# Refining a minibinder against a Dermacoccus TOBE domain-containing protein

Target, possibly one domain of the protein: MAGHSGFIGSPAMNLFEVPIKDGKVLLGTSSIPMPTSANPKANRVTLGIRPEDLAPADEGLKVDVVMVEELGADAYVYGKTQADGEEYQVMARVDGRRPPKKGDTIFFAPKTDHIHLFDVETGERVND

Starting binder, 64 residues: QRPPAERRALAAAFAEIVRGSKSPNEGLDAFFDYLERHGLSPAEAREFWNVMNEILREKRRRRR

The two are predicted to dock like this:
Amino acid sequence: MAGHSGFIGSPAMNLFEVPIKDGKVLLGTSSIPMPTSANPKANRVTLGIRPEDLAPADEGLKVDVVMVEELGADAYVYGKTQADGEEYQVMARVDGRRPPKKGDTIFFAPKTDHIHLFDVETGERVND
Amino acid sequence: QRPPAERRALAAAFAEIVRGSKSPNEGLDAFFDYLERHGLSPAEAREFWNVMNEILREKRRRRR
Repeated sequence: MAGHSGFIGSPAMNLFEVPIKDGKVLLGTSSIPMPTSANPKANRVTLGIRPEDLAPADEGLKVDVVMVEELGADAYVYGKTQADGEEYQVMARVDGRRPPKKGDTIFFAPKTDHIHLFDVETGERVND
Repeated sequence: QRPPAERRALAAAFAEIVRGSKSPNEGLDAFFDYLERHGLSPAEAREFWNVMNEILREKRRRRR
């Protein structure tokens, strides 16, 4: 899959199969504008977001935190979320100064210029 | 640090449990069980989390 290595030990990417509506990719309660380079063939897409490209926010993707791994300057947040009626497990890398805690419910906003879009059927990348 | 062959065997056993799970929460329970029982390092935990998610993604796709 373009933009994501299949090798063991490579950085993970969060992958969601989600609808497209009115030029936006719908991820849970958030709407992500389609990059102008995107050319999807259908009204659904596989949306990829790297852990470091999910930022804590006041709204967006609602995540129930199940574990936090503190690594010093960074922390990995592991959580559960809902998208298009399906449950997903998600990982985000955040600033380690004031990380969330197990049991928290927090929101993440994707960095909209760092999203990855793939064709649901073929897995081919559909954005630059 | 565990030997790579042992890590691969643990990952394979974990993957089979997740494949047999009846819900994403059962997969998540297996993840925490392995984390605790086998003392997964941070790198191993990230690897197993990714293995779990790939399997759960495949299971969602097969239901369609």

The binder's second and third helices lie against target strands and loops that mix nonpolar and charged side chains. All structures here, and all verdicts on whether binding rises, falls or holds, are computed rather than measured.

Each step alters the running best, initially the starting design, and its substitutions carry forward only if it scores higher. Residues belong to the binder unless marked as the target's.

## Step 1: Pro24 to Asp, Asn25 to Ala, Arg64 to Asn

Pro24 and Asn25 graze target Glu87, while Arg64 forms a salt bridge with target Glu17. What does replacing all three do?

Prediction: The variant scores far below the running best and cannot be placed confidently. Losing the bridge may contribute.

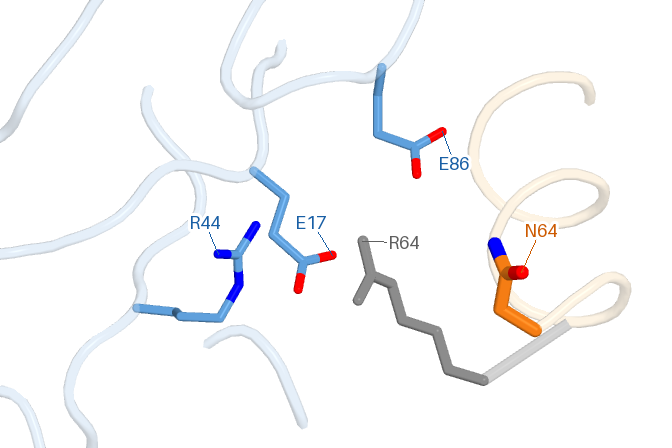
Arg64 to Asn near target Glu17, Arg44 and Glu86, with the old side chain gray, the new orange and target residues blue. Only one of the repeated predictions is pictured each time, with dashes for its possible hydrogen bonds; some don't hold up in repeat predictions, and the text doesn't count them.

## Step 2: Leu56 to Val

Leu56, in helix 3, brushes target Gln89. How does valine compare?

Prediction: It scores below the running best, with no reliable pose. Valine's branching near the backbone may destabilize the helix.

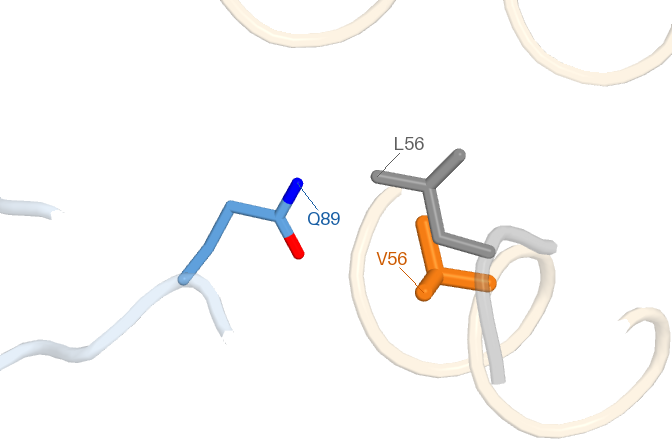
Leu56 to Val beside target Gln89.

## Step 3: Leu35 to Phe, Asn50 to Arg, Arg57 to Leu

The original residues rest on target Met67, Ala12 and Leu15, respectively. How do their replacements fare?

Prediction: Together they score below the running best. The placement is uncertain, and no single substitution can be blamed.

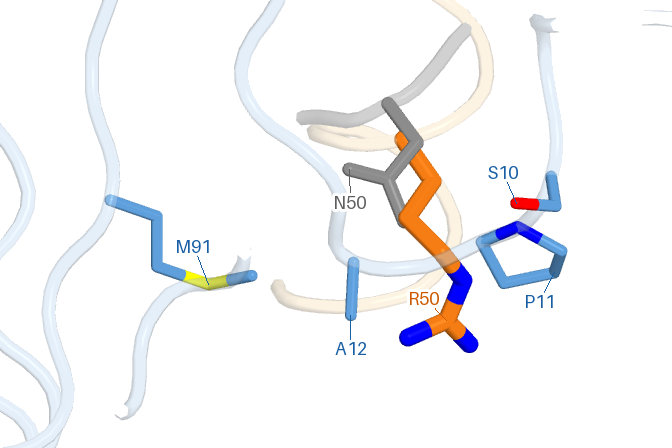
Asn50 to Arg near target Ser10, Pro11, Ala12 and Met91.

## Step 4: Asn25 to Arg, Pro42 to Arg, Asn50 to Gln

Asn25 skims target Lys80, Pro42 meets target Glu69 and Leu71, and Asn50 touches target Ala12. What follows?

Prediction: This combination scores below the running best. Arg25 might repel target Lys80, though no dependable structure shows it.

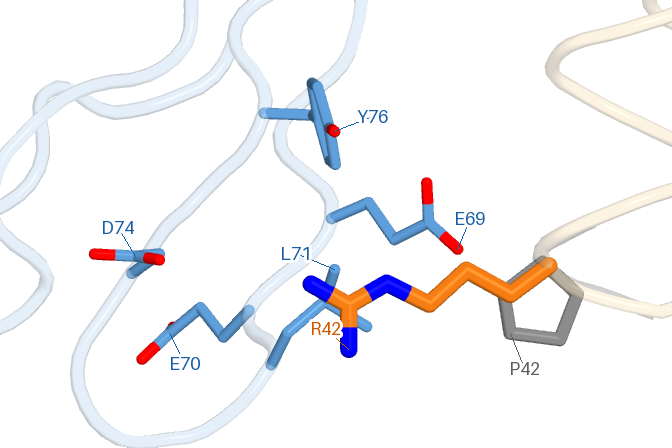
Pro42 to Arg, overlaid on the earlier pose, near target Glu69, Leu71 and Tyr76.

## Step 5: Met52 to Tyr, Asn53 to Asp, Arg64 to Val

Met52 and Asn53 contact target Gln89, with Asn53 hydrogen-bonding to its backbone; Arg64 pairs with target Glu17. What happens?

Prediction: The design scores far below the running best, its pose unresolved. One possible cause is that aspartate cannot donate asparagine's side-chain hydrogen bond.

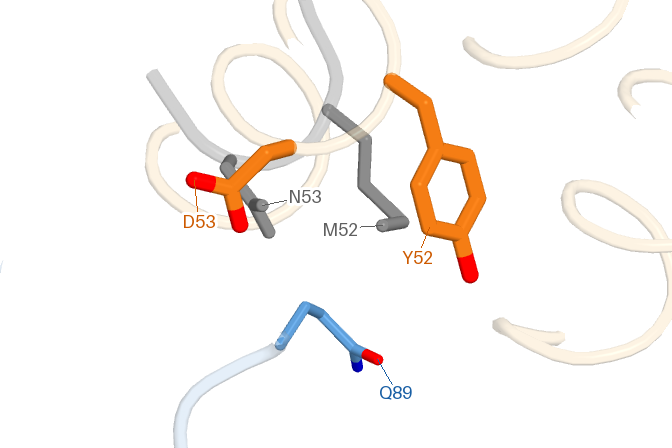
Asn53 to Asp and Met52 to Tyr around target Gln89.

## Step 6: Phe31 to Leu, Arg60 to Leu, Arg64 to Met

Phe31 lies against target Met67, Arg60 against target Glu86 and Tyr88, and Arg64 bridges to target Glu17. How do aliphatic replacements compare?

Prediction: They score far below the running best, without a trustworthy placement. Removing two positive charges near target glutamates plausibly weakens the predicted attraction.

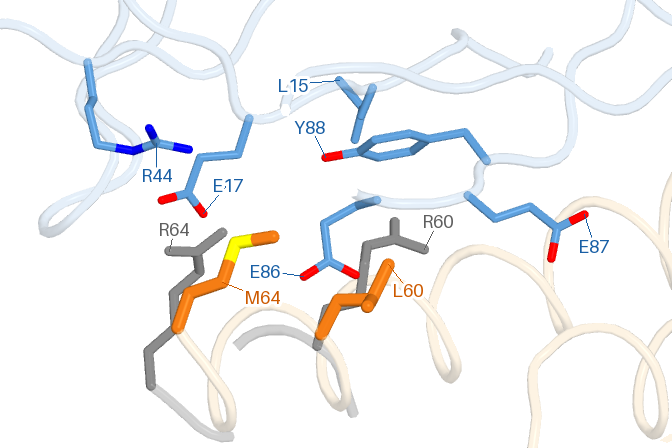
Arg60 to Leu and Arg64 to Met, overlaid on the earlier pose, near target Glu17, Glu86 and Tyr88.

## Step 7: Pro24 to Ala, Phe32 to Leu

In helix 2, Pro24 grazes target Glu87 and Gln89, and Phe32 covers target Val66 and Met67. What do smaller residues do?

Prediction: The pair scores about level with the running best. Ala24 meets target Glu87 and Leu32 only brushes target Val66, but Leu28 now reaches that valine, perhaps compensating.

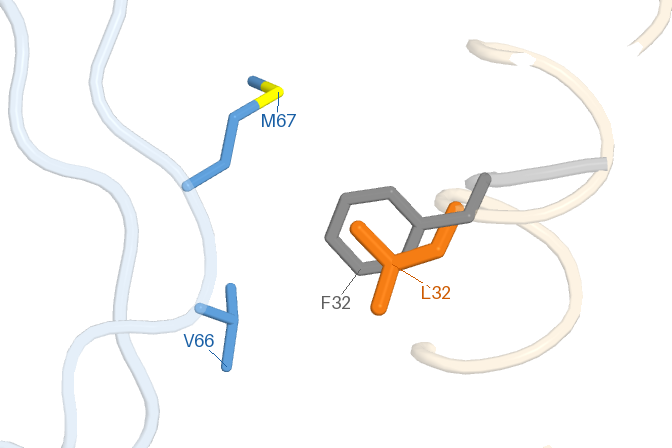
Phe32 to Leu beside target Val66 and Met67.

## Step 8: Phe32 to His, Leu35 to Lys, Arg60 to His

Phe32 and Leu35 share target Met67, while Arg60 touches target Glu86 and Tyr88. What is the effect?

Prediction: The result scores below the running best. Its contacts are uncertain, but polar side chains may suit the greasy methionine poorly.

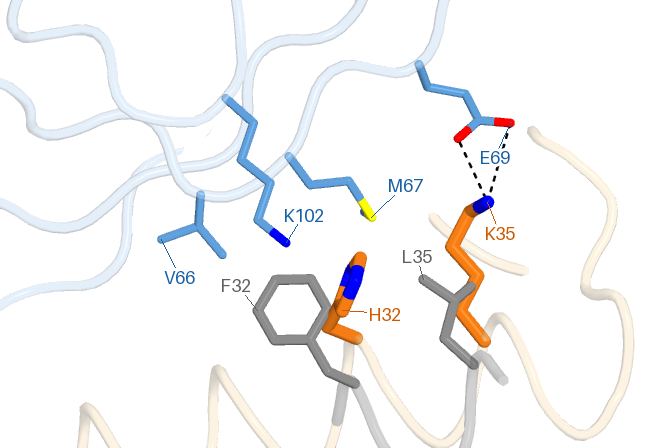
Phe32 to His and Leu35 to Lys near target Val66, Met67 and Glu69.

## Step 9: Arg46 to His, Glu47 to Leu, Arg57 to Lys

Arg46 forms a salt bridge with target Glu69, Glu47 has no steady partner, and Arg57 touches target Leu15. How does this set fare?

Prediction: It scores below the running best and yields no clear pose. Losing Arg46's bridge is one candidate explanation.

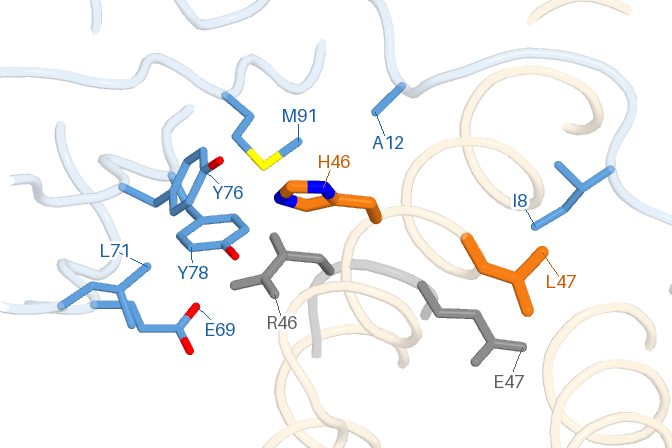
Arg46 to His and Glu47 to Leu near target Glu69, Tyr76 and Met91.

## Step 10: Glu47 to Asn

Glu47 makes no lasting target contact. Does its charge matter?

Prediction: Asparagine scores about even with the running best. It also lacks a steady partner, which probably explains the tolerance.

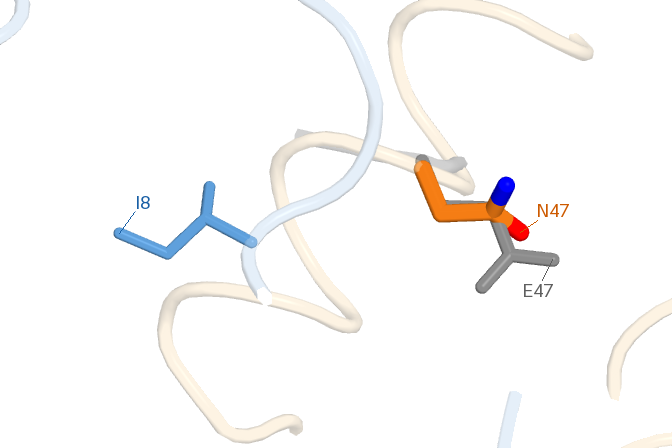
Glu47 to Asn with target Ile8.

## Step 11: Phe32 to Leu

Phe32 sits on target Val66 and Met67. What does leucine do alone?

Prediction: The score is essentially unchanged. Leu32 and Leu28 both contact target Val66, possibly offsetting the loss of position 32's contact with target Met67 and of Asn53's hydrogen bond.

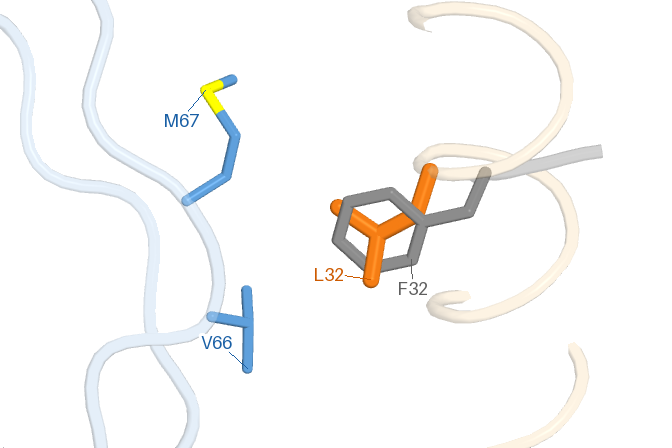
Phe32 to Leu near target Val66 and Met67.

## Step 12: Glu47 to Lys, Leu56 to Gln, Arg57 to Tyr

Glu47 is unengaged, Leu56 skims target Gln89, and Arg57 leans on target Leu15. What changes?

Prediction: The variant scores on a par with the running best. In a shifted pose, Tyr57 contacts target Leu15 and Thr46, and Asp29 bridges to target Lys80. Phe31 leaves target Met67 and Asn53 loses its hydrogen bond, so gains and losses may cancel.

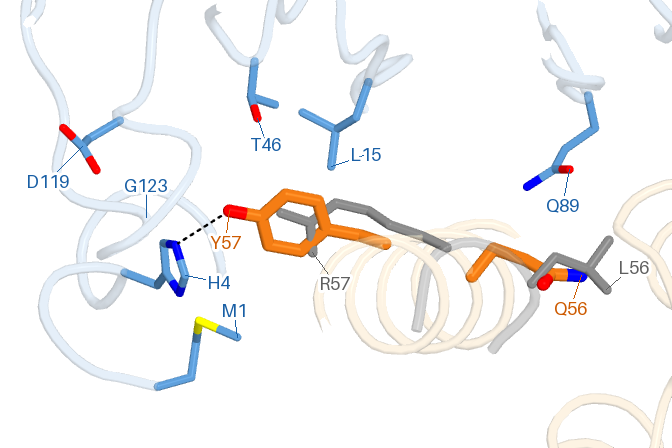
Arg57 to Tyr and Leu56 to Gln near target Leu15, Thr46 and Gln89.

## Step 13: Pro24 to Ala

Pro24 lightly touches target Glu87 and Gln89. How does alanine fare by itself?

Prediction: It scores below the running best, with no settled pose. Contacts do not explain why it is tolerated alongside Leu32 in step 7.

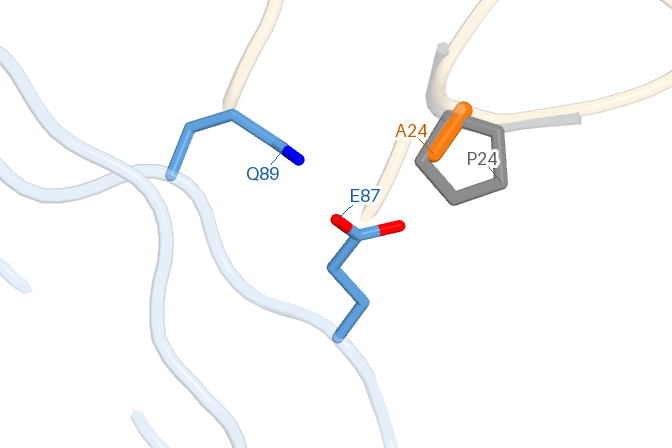
Pro24 to Ala, overlaid on the earlier pose, beside target Glu87 and Gln89.

## Step 14: Asn25 to Ser, Pro42 to Glu, Ala45 to Arg

Asn25 grazes target Lys80 and Glu87, Pro42 rests on target Glu69 and Leu71, and Ala45 has no steady contact. What results?

Prediction: The trio scores above the running best and is carried forward. The pose shifts: Ser25 hydrogen-bonds to target Lys80, Glu42 to target Tyr76, and Arg45 forms a salt bridge with target Glu69. Phe31 and Phe32 reach target Tyr78, while Arg46 leaves target Tyr76 and Met91. The new polar pairs probably help, though their contributions cannot be separated.

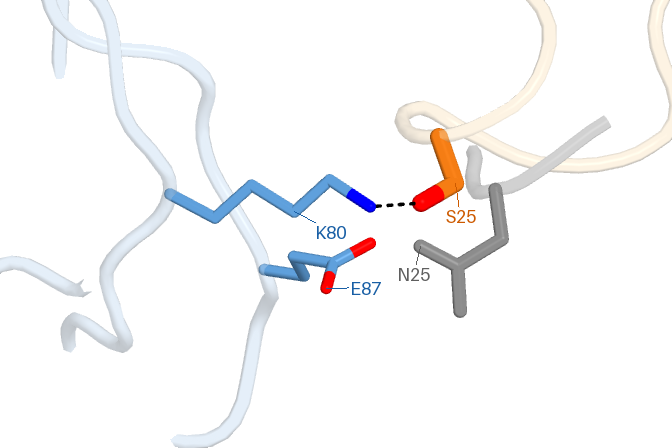
Asn25 to Ser near target Lys80 and Glu87.

## Step 15: Pro24 to Ala, Arg46 to Ala

Pro24 now presses on target Glu87, and Arg46 touches target Ala12 near target Arg93. What do two alanines do?

Prediction: They score far above the running best, and both are kept. Ala24 nestles against target Glu87, Tyr88 and Gln89, and Ala46 against target Pro11 and Ala12. Asn50 gains a hydrogen bond to target Met13's backbone, and Arg60 one to target Gln89. Relieving charge repulsion may allow a closer fit, but neither substitution is tested alone in this background.

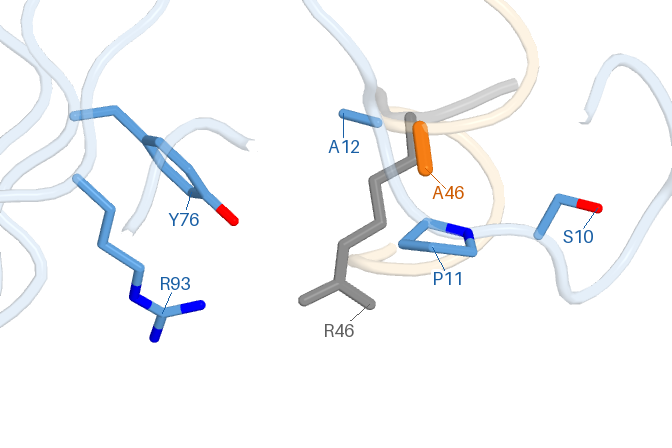
Arg46 to Ala near target Pro11, Ala12 and Arg93.

## Step 16: Arg7 to Ile, Ala24 to Gly, Arg45 to Thr

Arg7 brushes target Ile8, Ala24 lies along target residues 87–89, and Arg45 engages target Glu69 and Tyr76. How do the replacements compare?

Prediction: This design scores far below the running best. Ile7 has no steady contact, Gly24 makes a backbone hydrogen bond to target Glu87, and Thr45 merely grazes target Tyr78 and Met91. Losing the salt bridge and Asn53's hydrogen bonds may contribute, as may glycine's flexibility.

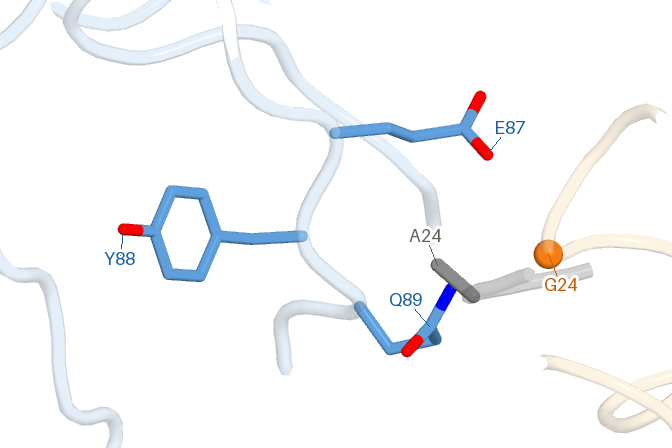
Ala24 to Gly beside target Glu87, Tyr88 and Gln89.

## Step 17: Arg57 to Leu

Arg57 now lies against target Met1. What does leucine do here?

Prediction: Leucine scores above the running best and is retained. Both Leu57 and Asn53 settle against target Leu15, suggesting a better nonpolar fit. Step 3's drop may therefore reflect its other substitutions or the earlier background.

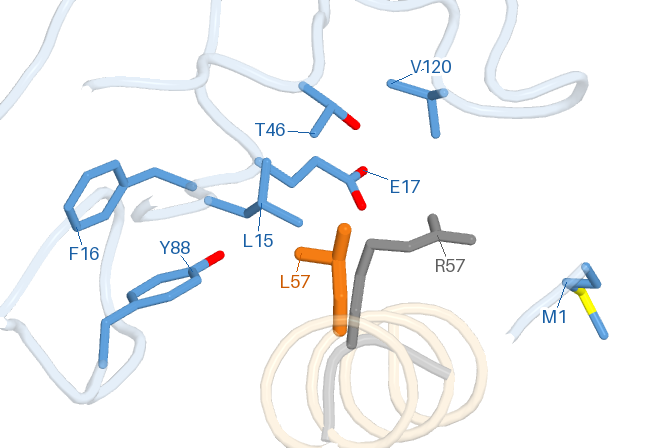
Arg57 to Leu near target Met1, Leu15 and Val120.

## The overall best design

The best design combines steps 14, 15 and 17, scores far above the start and has a confidently predicted interface.

Final sequence: QRPPAERRALAAAFAEIVRGSKSASEGLDAFFDYLERHGLSEAERAEFWNVMNEILLEKRRRRR

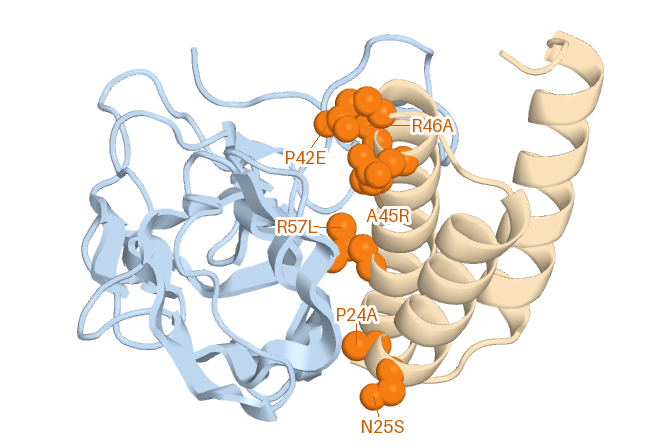
The final complex, with the target pale blue, the binder pale orange and side chains that differ from the start as orange spheres.

## What this target wants

The predictions favor a nonpolar core: Phe31, Phe32 and Trp49 around target Tyr78, Leu28 and Met52 against target Gln89, and Leu57 on target Leu15. Trp49 contacts the target broadly but is never varied; position 32 tolerates leucine in the starting background.

Around this core, they favor alanines at 24 and 46 together with polar partners: Ser25 for target Lys80, Glu42 for target Tyr76 and Arg45 for target Glu69. Asn50 and Asn53 hydrogen-bond to the target's backbone, while Arg60, Arg63 and Arg64 face its acidic residues.

They disfavor valine at 56, and combinations that remove Arg45, Arg60 or Arg64 or make positions 32 and 35 polar. Context matters too: Ala24 lowers the starting design's score on its own, yet belongs to the best design.